Substitutions in a nanobody against an Actinomycetospora polyketide cyclase

The target is a polyketide cyclase from Actinomycetospora, possibly one domain of a longer protein.

Target sequence: MKESISIAAPVSTVVGVVSDLENPDRWANEAKAAEVQAHDADGRPSSIKVTLGAVGFRTTATYEVAYTDSSVTLTCSGDGGRLIRSSVITYEAAESGEGTELTMTSTMEVTVPVPEWGLERAMTRSARKNLESVRKDAEGAGGS

Starting nanobody: EVQLVESGGGLVQAGGSLRLSCVASGIIDDDDVMAWYRQPPGNERDWVATIAGKYISYADSVKGRFTVSRDNAKNTLYLQMNSLEPEDTATYYCWDLEEFIWGQGTLVTVSS

Folding the sequences together gives this model.
Amino acid sequence: MKESISIAAPVSTVVGVVSDLENPDRWANEAKAAEVQAHDADGRPSSIKVTLGAVGFRTTATYEVAYTDSSVTLTCSGDGGRLIRSSVITYEAAESGEGTELTMTSTMEVTVPVPEWGLERAMTRSARKNLESVRKDAEGAGGS
Amino acid sequence: EVQLVESGGGLVQAGGSLRLSCVASGIIDDDDVMAWYRQPPGNERDWVATIAGKYISYADSVKGRFTVSRDNAKNTLYLQMNSLEPEDTATYYCWDLEEFIWGQGTLVTVSS
């Protein structure tokens, strides 16, 4: 899936908000916990373990994180076959007037059968929630 | 945090019917993609049905026998199971694919 949003904040502010990966709002409340496992040379999260699911069935997935000045890419090779086979999430920020256009791209394979239309719809709706949350935080930070 | 609780499982004779319920403890968007899954004893979880608004799909093995429906005023997802067969024996789970949450399940046993 691919979704975009316009944000009234500079690119650097938007990337900073997206990069705050311990914030559960970055995970659309899907993650019960997000723990940084390692940092890169610049002190930014480079590996993060996310706990997913509810009472009775929980799993963890580890995302490796790569940054540019305008992007954040999260890659998961799976959770040991419990639920997630693979996941790639990319945020890309571009200048747009005095603000930013933030684009989220996401692919996911799960270990259980899911109709393609249902998975795509769920991911699209989740991405919109994530993008709205980032916009709220980035525009609020700009106003402080 | 939203939690899902399944109920309505039990023992039923082959050819019988059961109605499963999945009650959400918080606000769920009327258009959330929700699903029923089942896990037969000793086997992997199988997909049963998916619903998002008016869009519905069923696994071939249950098509024509099972009906998924949703009562948004009650925050409840239903699975009506008719013409039950011993092969339908499983723990049935309700999933919200957008919140990435699922319940603890309700056991359905279909005796021959």

Numbering runs sequentially along each chain, not by an antibody scheme. The site combines a target helix bearing Trp117, Arg121, Arg125 and Lys129, the loop from Val112 to Pro115 just before it, and a largely nonpolar patch around Leu52, Leu83 and Met108. All structures here are computed, and the effect of each substitution is inferred from how a model judges the interface, not from measurement. Each mutant is made from, and compared with, the best design so far, called the working design.

D32Q/A52W is much less likely to bind, by the model. The binder's Asp32 in CDR1 forms a salt bridge with target Arg125, and its Ala52 in CDR2 rests against target Trp117 and Arg121. The mutant has no reliable pose, so its contacts are unknown. Lost charge or crowding by the large indole could be responsible.

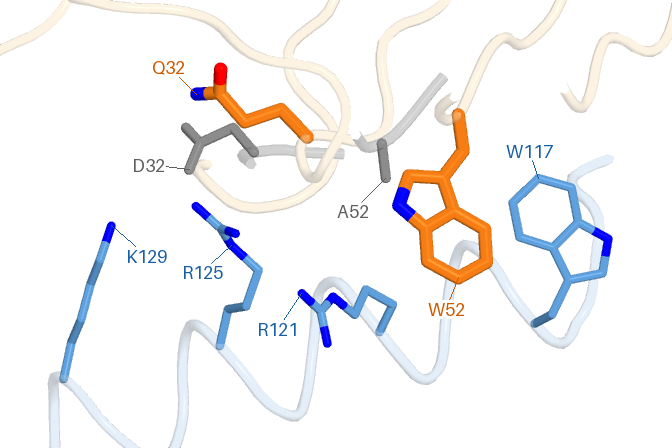
A52W and D32Q near target Trp117, Arg121 and Arg125, with old side chains gray, new ones orange and target residues blue. Each close-up shows one of several predicted models, with close polar atoms joined by dashes; the text follows the consensus of the predictions, so the two can differ.

D29Y/V33Y gives a large predicted loss. In the binder's CDR1, Asp29 also pairs with target Arg125, while Val33 fits against the target helix at Gly118, Arg121 and Ala122. The model cannot place this mutant with confidence. Glycine and alanine let a partner come close to a helix, so a tyrosine may not fit where valine does.

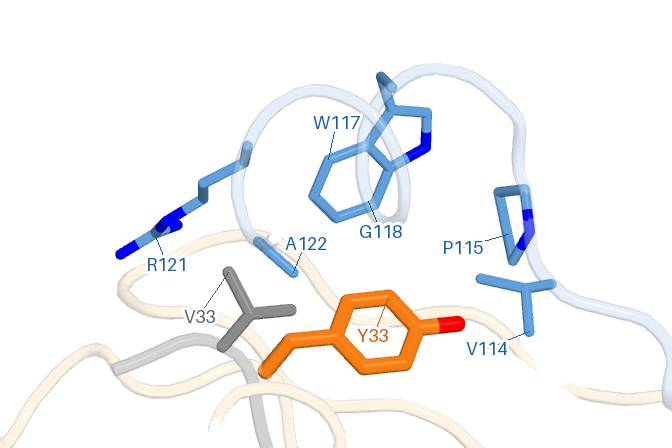
V33Y beside target Gly118, Arg121 and Ala122.

D29T/I56K is a poorer predicted binder. Threonine gives up the salt bridge to target Arg125, and the CDR2 lysine makes no lasting contact where isoleucine grazed target Trp117. The binder's Ser57 also loses its hydrogen bond to Trp117, a loss that a new bond from its Asp31 backbone to target Arg125 apparently does not offset.

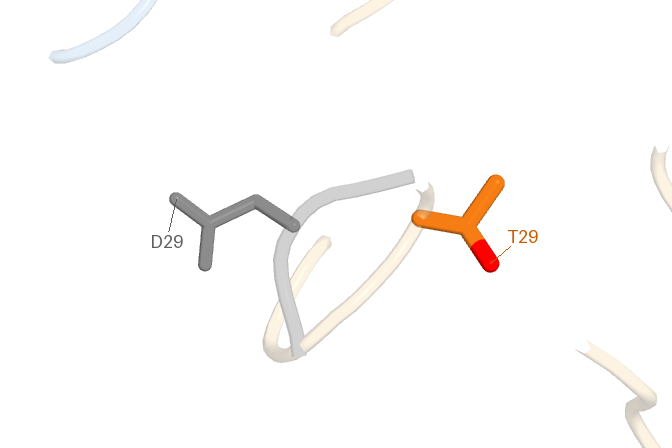
D29T, with the old binder laid onto the new pose and no target residue near enough to draw.

L97D/F100L is predicted to destabilize the complex severely, and no dependable pose emerges. In the binder's CDR3, Leu97 lies lightly against target Val114 and Ala122, and Phe100 against target Leu52 and Leu83. Putting a charge in nonpolar surroundings could be costly, as could removing the aromatic ring.

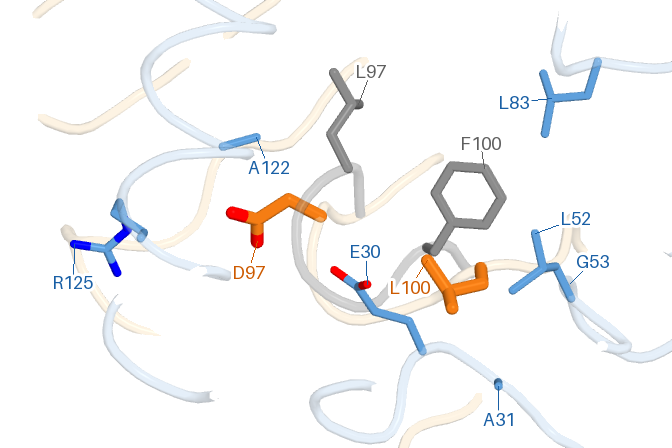
F100L and L97D laid onto the earlier pose, near target Leu52, Leu83 and Ala122.

L97M/F100W is a predicted gain and becomes the working design. Methionine settles against target Val114 and Leu119, where leucine made only glancing contact. Tryptophan keeps target Leu52 and Leu83, extends to Glu30, Ile84 and Met108, and makes a backbone hydrogen bond with Gly53. The binder's Thr50 also picks up target Pro115. Both new side chains seem to fill nonpolar space better, though their shares cannot be separated.

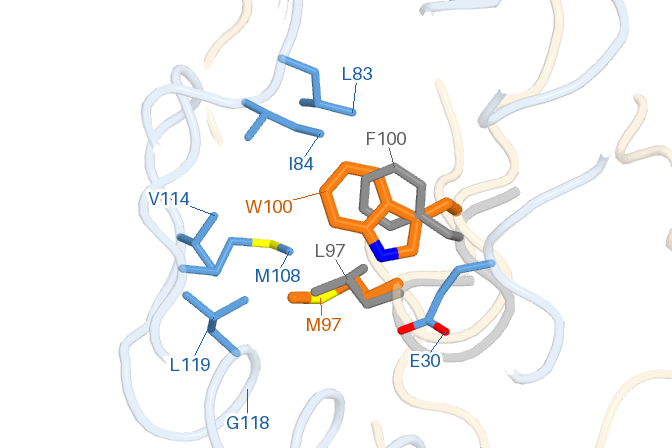
F100W and L97M among target Leu83, Ile84, Met108, Val114 and Leu119.

With D31W/W100N, the model finds binding far less likely and offers no trustworthy pose. The binder's Asp31 only skirts target Arg121 and Arg125, whereas its Trp100 covers the nonpolar patch. A small, polar asparagine would leave much of that patch bare, which is a plausible cause, although the bulk added at 31 may contribute.

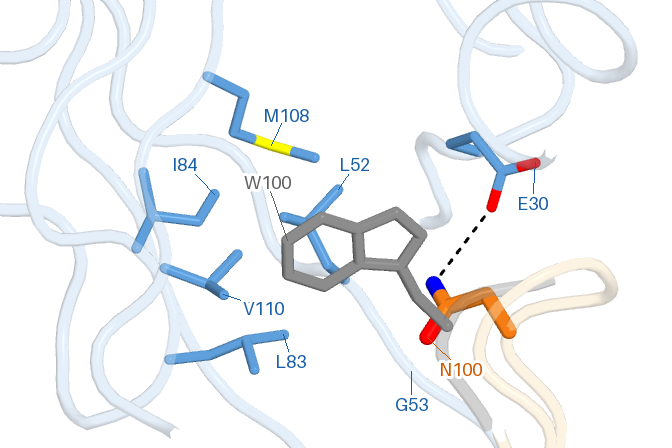
W100N facing target Leu52, Leu83, Ile84 and Met108.

D31Y/E98K leaves predicted binding about the same and is not kept. The binder's Glu98 in CDR3 bridges to target Arg125 and Lys129, while lysine merely lies against Arg125. The pose shifts, however: Tyr31 meets target Trp117 and Arg121, and the binder's Asp29 and Asp32 pair with Arg121, the former leaving Arg125. These new contacts may compensate for the charge reversal.

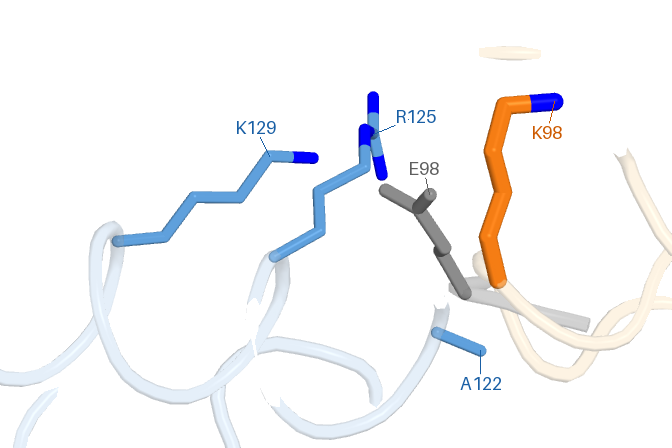
E98K near target Ala122, Arg125 and Lys129.

V33S/W100Y is predicted to destabilize the complex. Serine trades valine's snug fit on the target helix for a hydrogen bond to Arg121. Tyrosine retains most of tryptophan's partners but loses target Ile84 and the backbone bond to Gly53. A few contacts appear elsewhere, but they seem not to repay the reduced nonpolar coverage.

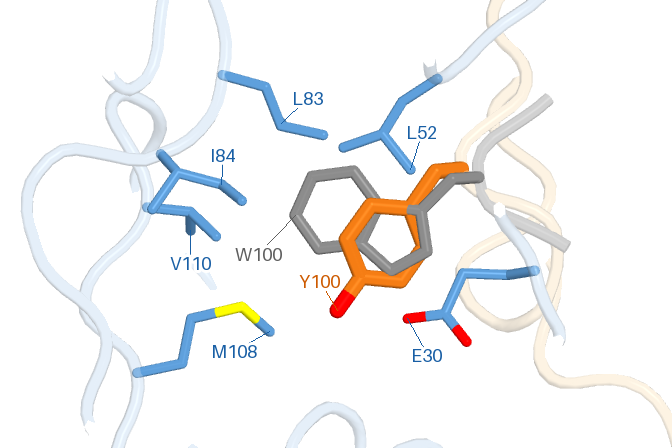
W100Y against target Leu52, Leu83, Ile84 and Met108.

D31E/E99R is a better predicted binder and is carried forward as the working design. The longer Glu31 forms a salt bridge with target Arg121, which aspartate only approached. In CDR3, Glu99 lay against target Asn29, and arginine now brushes target Glu30. The gain could come from the new bridge, from removing a negative charge near Glu30, or from both.

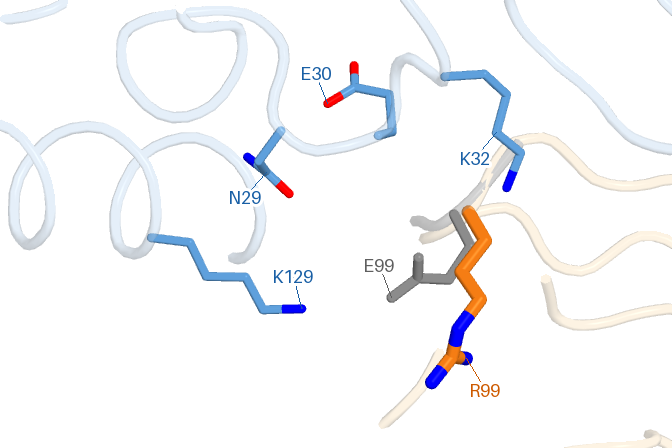
E99R near target Asn29, Glu30 and Lys32.

K54R/W100F is less likely to bind, by the model. Neither lysine nor arginine at binder position 54 holds a contact with the target. Phenylalanine still covers target Leu52, Leu83, Ile84 and Met108 but no longer reaches Glu30, and the binder's Trp47 loses target Pro113. The smaller ring is the likelier cause, though it is not tested alone.

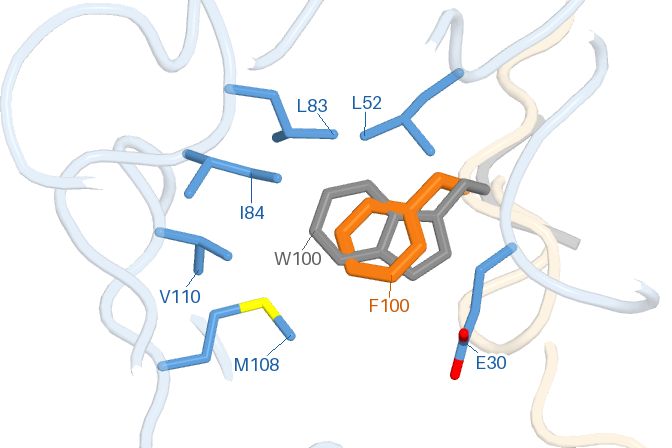
W100F beside target Glu30, Leu52, Leu83 and Met108.

V33A/T50K brings a large predicted loss, with no credible pose. The binder's Val33 sits on the target helix, and its Thr50 in CDR2 is tucked against target Pro115 and Trp117. Alanine would probably leave a gap, while lysine would push a long, charged chain into a close nonpolar contact.

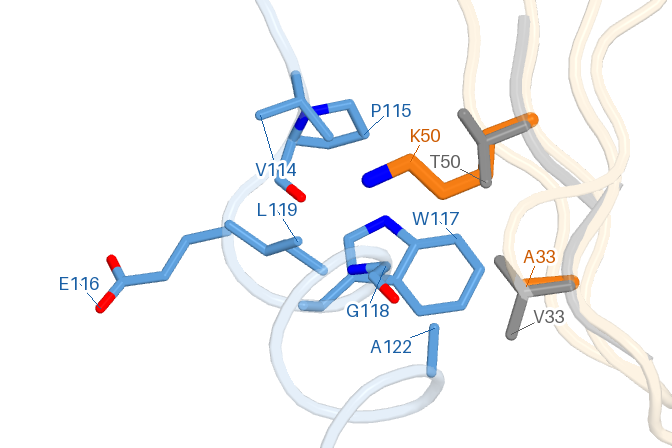
V33A and T50K laid onto the earlier pose, near target Pro115, Trp117, Gly118 and Ala122.

E31D/M97L, which restores two starting residues, is a poorer predicted binder. Aspartate keeps the salt bridge to target Arg121 in this setting. Leucine, however, exchanges methionine's firm contact with target Leu119 for faint ones with Val114, Gly118, Leu119 and Ala122. This suggests that the flexible, unbranched methionine fits better, although the shorter acid may also matter.

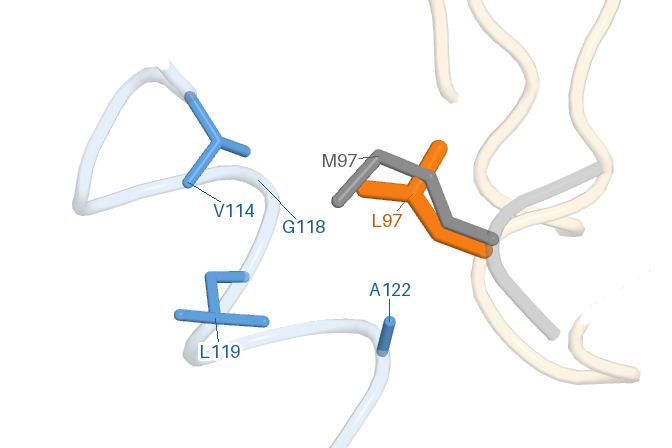
M97L among target Val114, Gly118, Leu119 and Ala122.

E31Q/Y55I makes no clear predicted difference, so the working design stands. Glutamine replaces the salt bridge to target Arg121 with a hydrogen bond, and isoleucine in CDR2 leans on target Trp117 as tyrosine did. Neither the charge at 31 nor the ring at 55 appears essential.

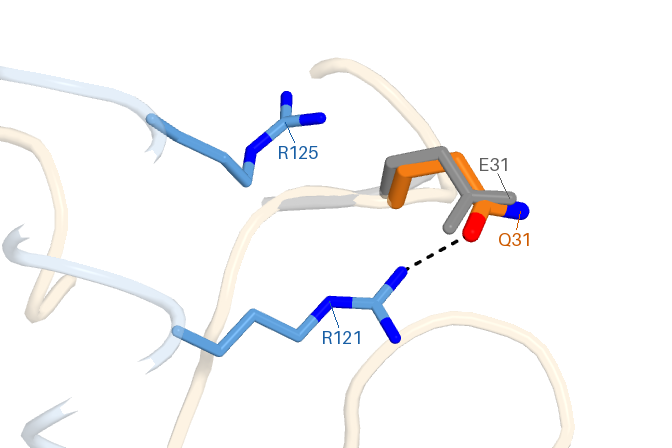
E31Q near target Arg121 and Arg125.

For D32E/R99Q, the predicted effect is neutral, and the pair is set aside. Glu32 only grazes target Arg125, where aspartate formed a salt bridge, and the binder's Trp95 loses target Val112. Glutamine skims target Glu30 much as arginine did. The contacts do not explain why these losses cost so little.

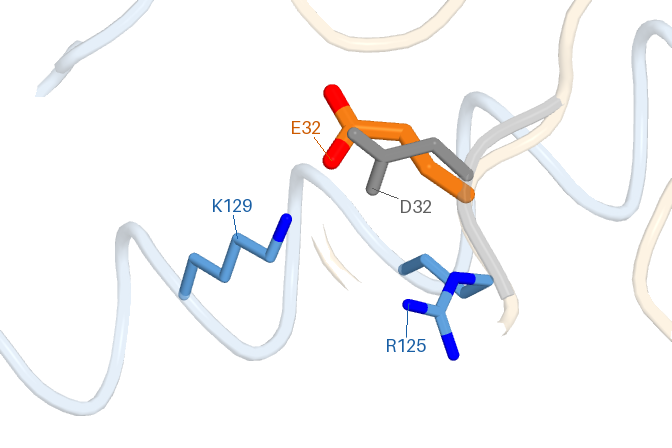
D32E near target Arg125 and Lys129.

V33I/E98S is a predicted loss. Serine cannot keep the bridges to target Arg125 and Lys129, and isoleucine touches target Val114 and Gly118 but leaves Arg121 and Ala122. The pose shifts, moving the binder's Asp29 from target Arg125 to Arg121 and pulling framework Tyr37 off target Val112 and its hydrogen bond to the Pro113 backbone. Since Glu98 was replaced earlier without net loss, the missing bridges may not be the whole explanation.

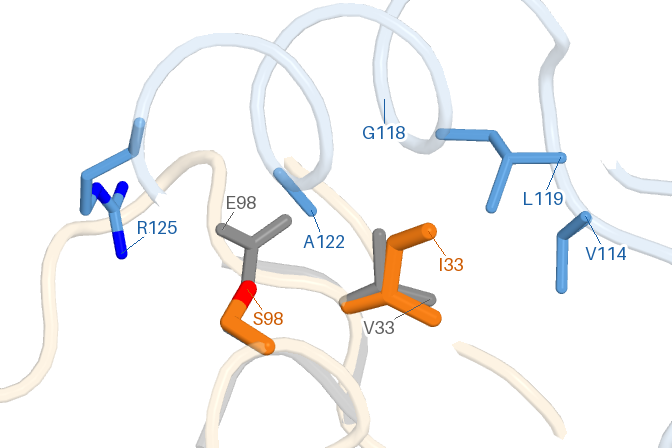
V33I and E98S, with the old binder laid onto the new pose, near target Val114, Gly118, Ala122 and Arg125.

Y55M/S57T is about as likely to bind as the working design, by the model, and is not adopted. Methionine takes over tyrosine's contact with target Trp117. Threonine retains a hydroxyl and, like serine, both touches that indole and hydrogen bonds to it.

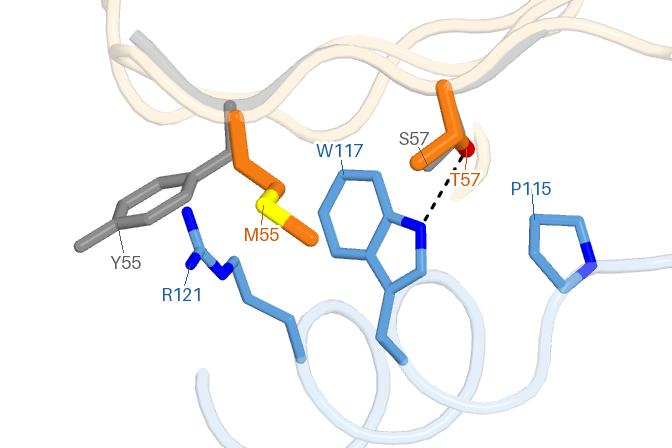
S57T and Y55M around target Trp117, with Pro115 and Arg121 nearby.

D29S/Y55I shows neither a predicted gain nor a loss, and the working design is unchanged. Isoleucine again rests on target Trp117, while serine gives up the salt bridge to target Arg125. That bridge thus looks dispensable here, perhaps because the binder's Asp32 and Glu98 can serve the same arginine. It also cautions against blaming the D29T/I56K loss on charge at 29 alone.

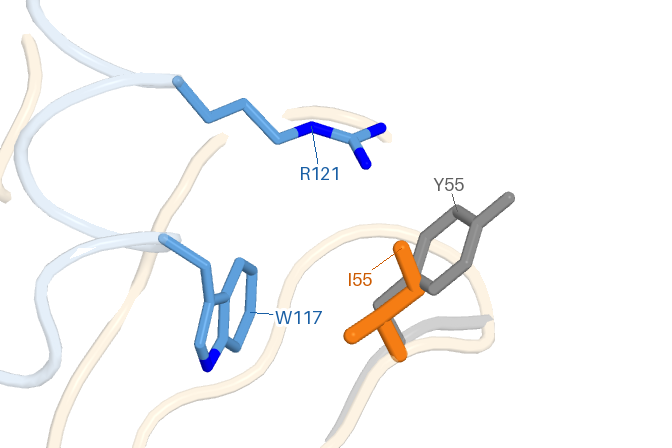
Y55I beside target Trp117 and Arg121.

E31Q/R99K is predicted to leave the complex about as stable and is not kept. Gln31 hydrogen bonds to target Arg121 through both side chain and backbone, apparently standing in for the salt bridge. Lysine, like arginine, stays at the fringe of target Glu30.

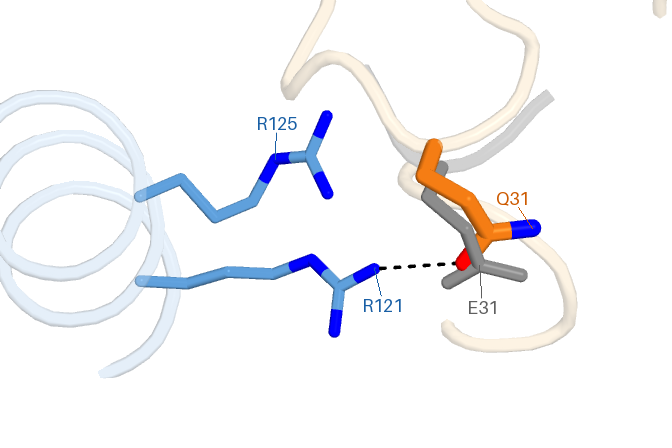
E31Q beside target Arg121 and Arg125.

The best design overall carries D31E/L97M/E99R/F100W. It is a far better predicted binder than the starting nanobody, and its interface is modelled with confidence.

Final sequence: EVQLVESGGGLVQAGGSLRLSCVASGIIDDEDVMAWYRQPPGNERDWVATIAGKYISYADSVKGRFTVSRDNAKNTLYLQMNSLEPEDTATYYCWDMERWIWGQGTLVTVSS

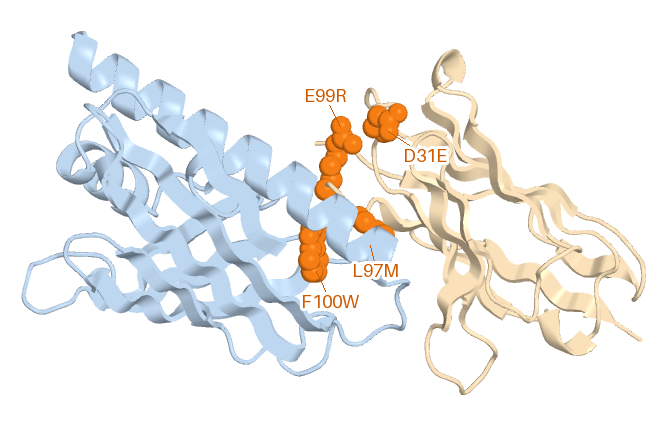
The final complex, with the target pale blue, the binder pale orange and side chains that differ from the start as orange spheres.

The predictions favor close nonpolar fit at the center of this interface. On the binder, that means tryptophan at 100 over target Leu52, Leu83, Ile84 and Met108, methionine at 97 against target Leu119, and valine at 33 against target Gly118 and Ala122. Compact residues at 50 and 52, a hydroxyl at 57, and tyrosine, isoleucine or methionine at 55 suit target Trp117. The binder's Tyr37, Trp47, Trp95 and Trp102 add further packing but are never varied.

Around target Arg121, Arg125 and Lys129, the predictions favor acidic or hydrogen-bonding partners at binder positions 29, 31, 32 and 98, although individual salt bridges can be spared. Position 99, near target Glu30, accepts arginine, lysine or glutamine. The changes to avoid, each seen only alongside a second substitution, are a smaller residue at 100, a larger or smaller one at 33, a charge at 50 or 97, and bulk at 52.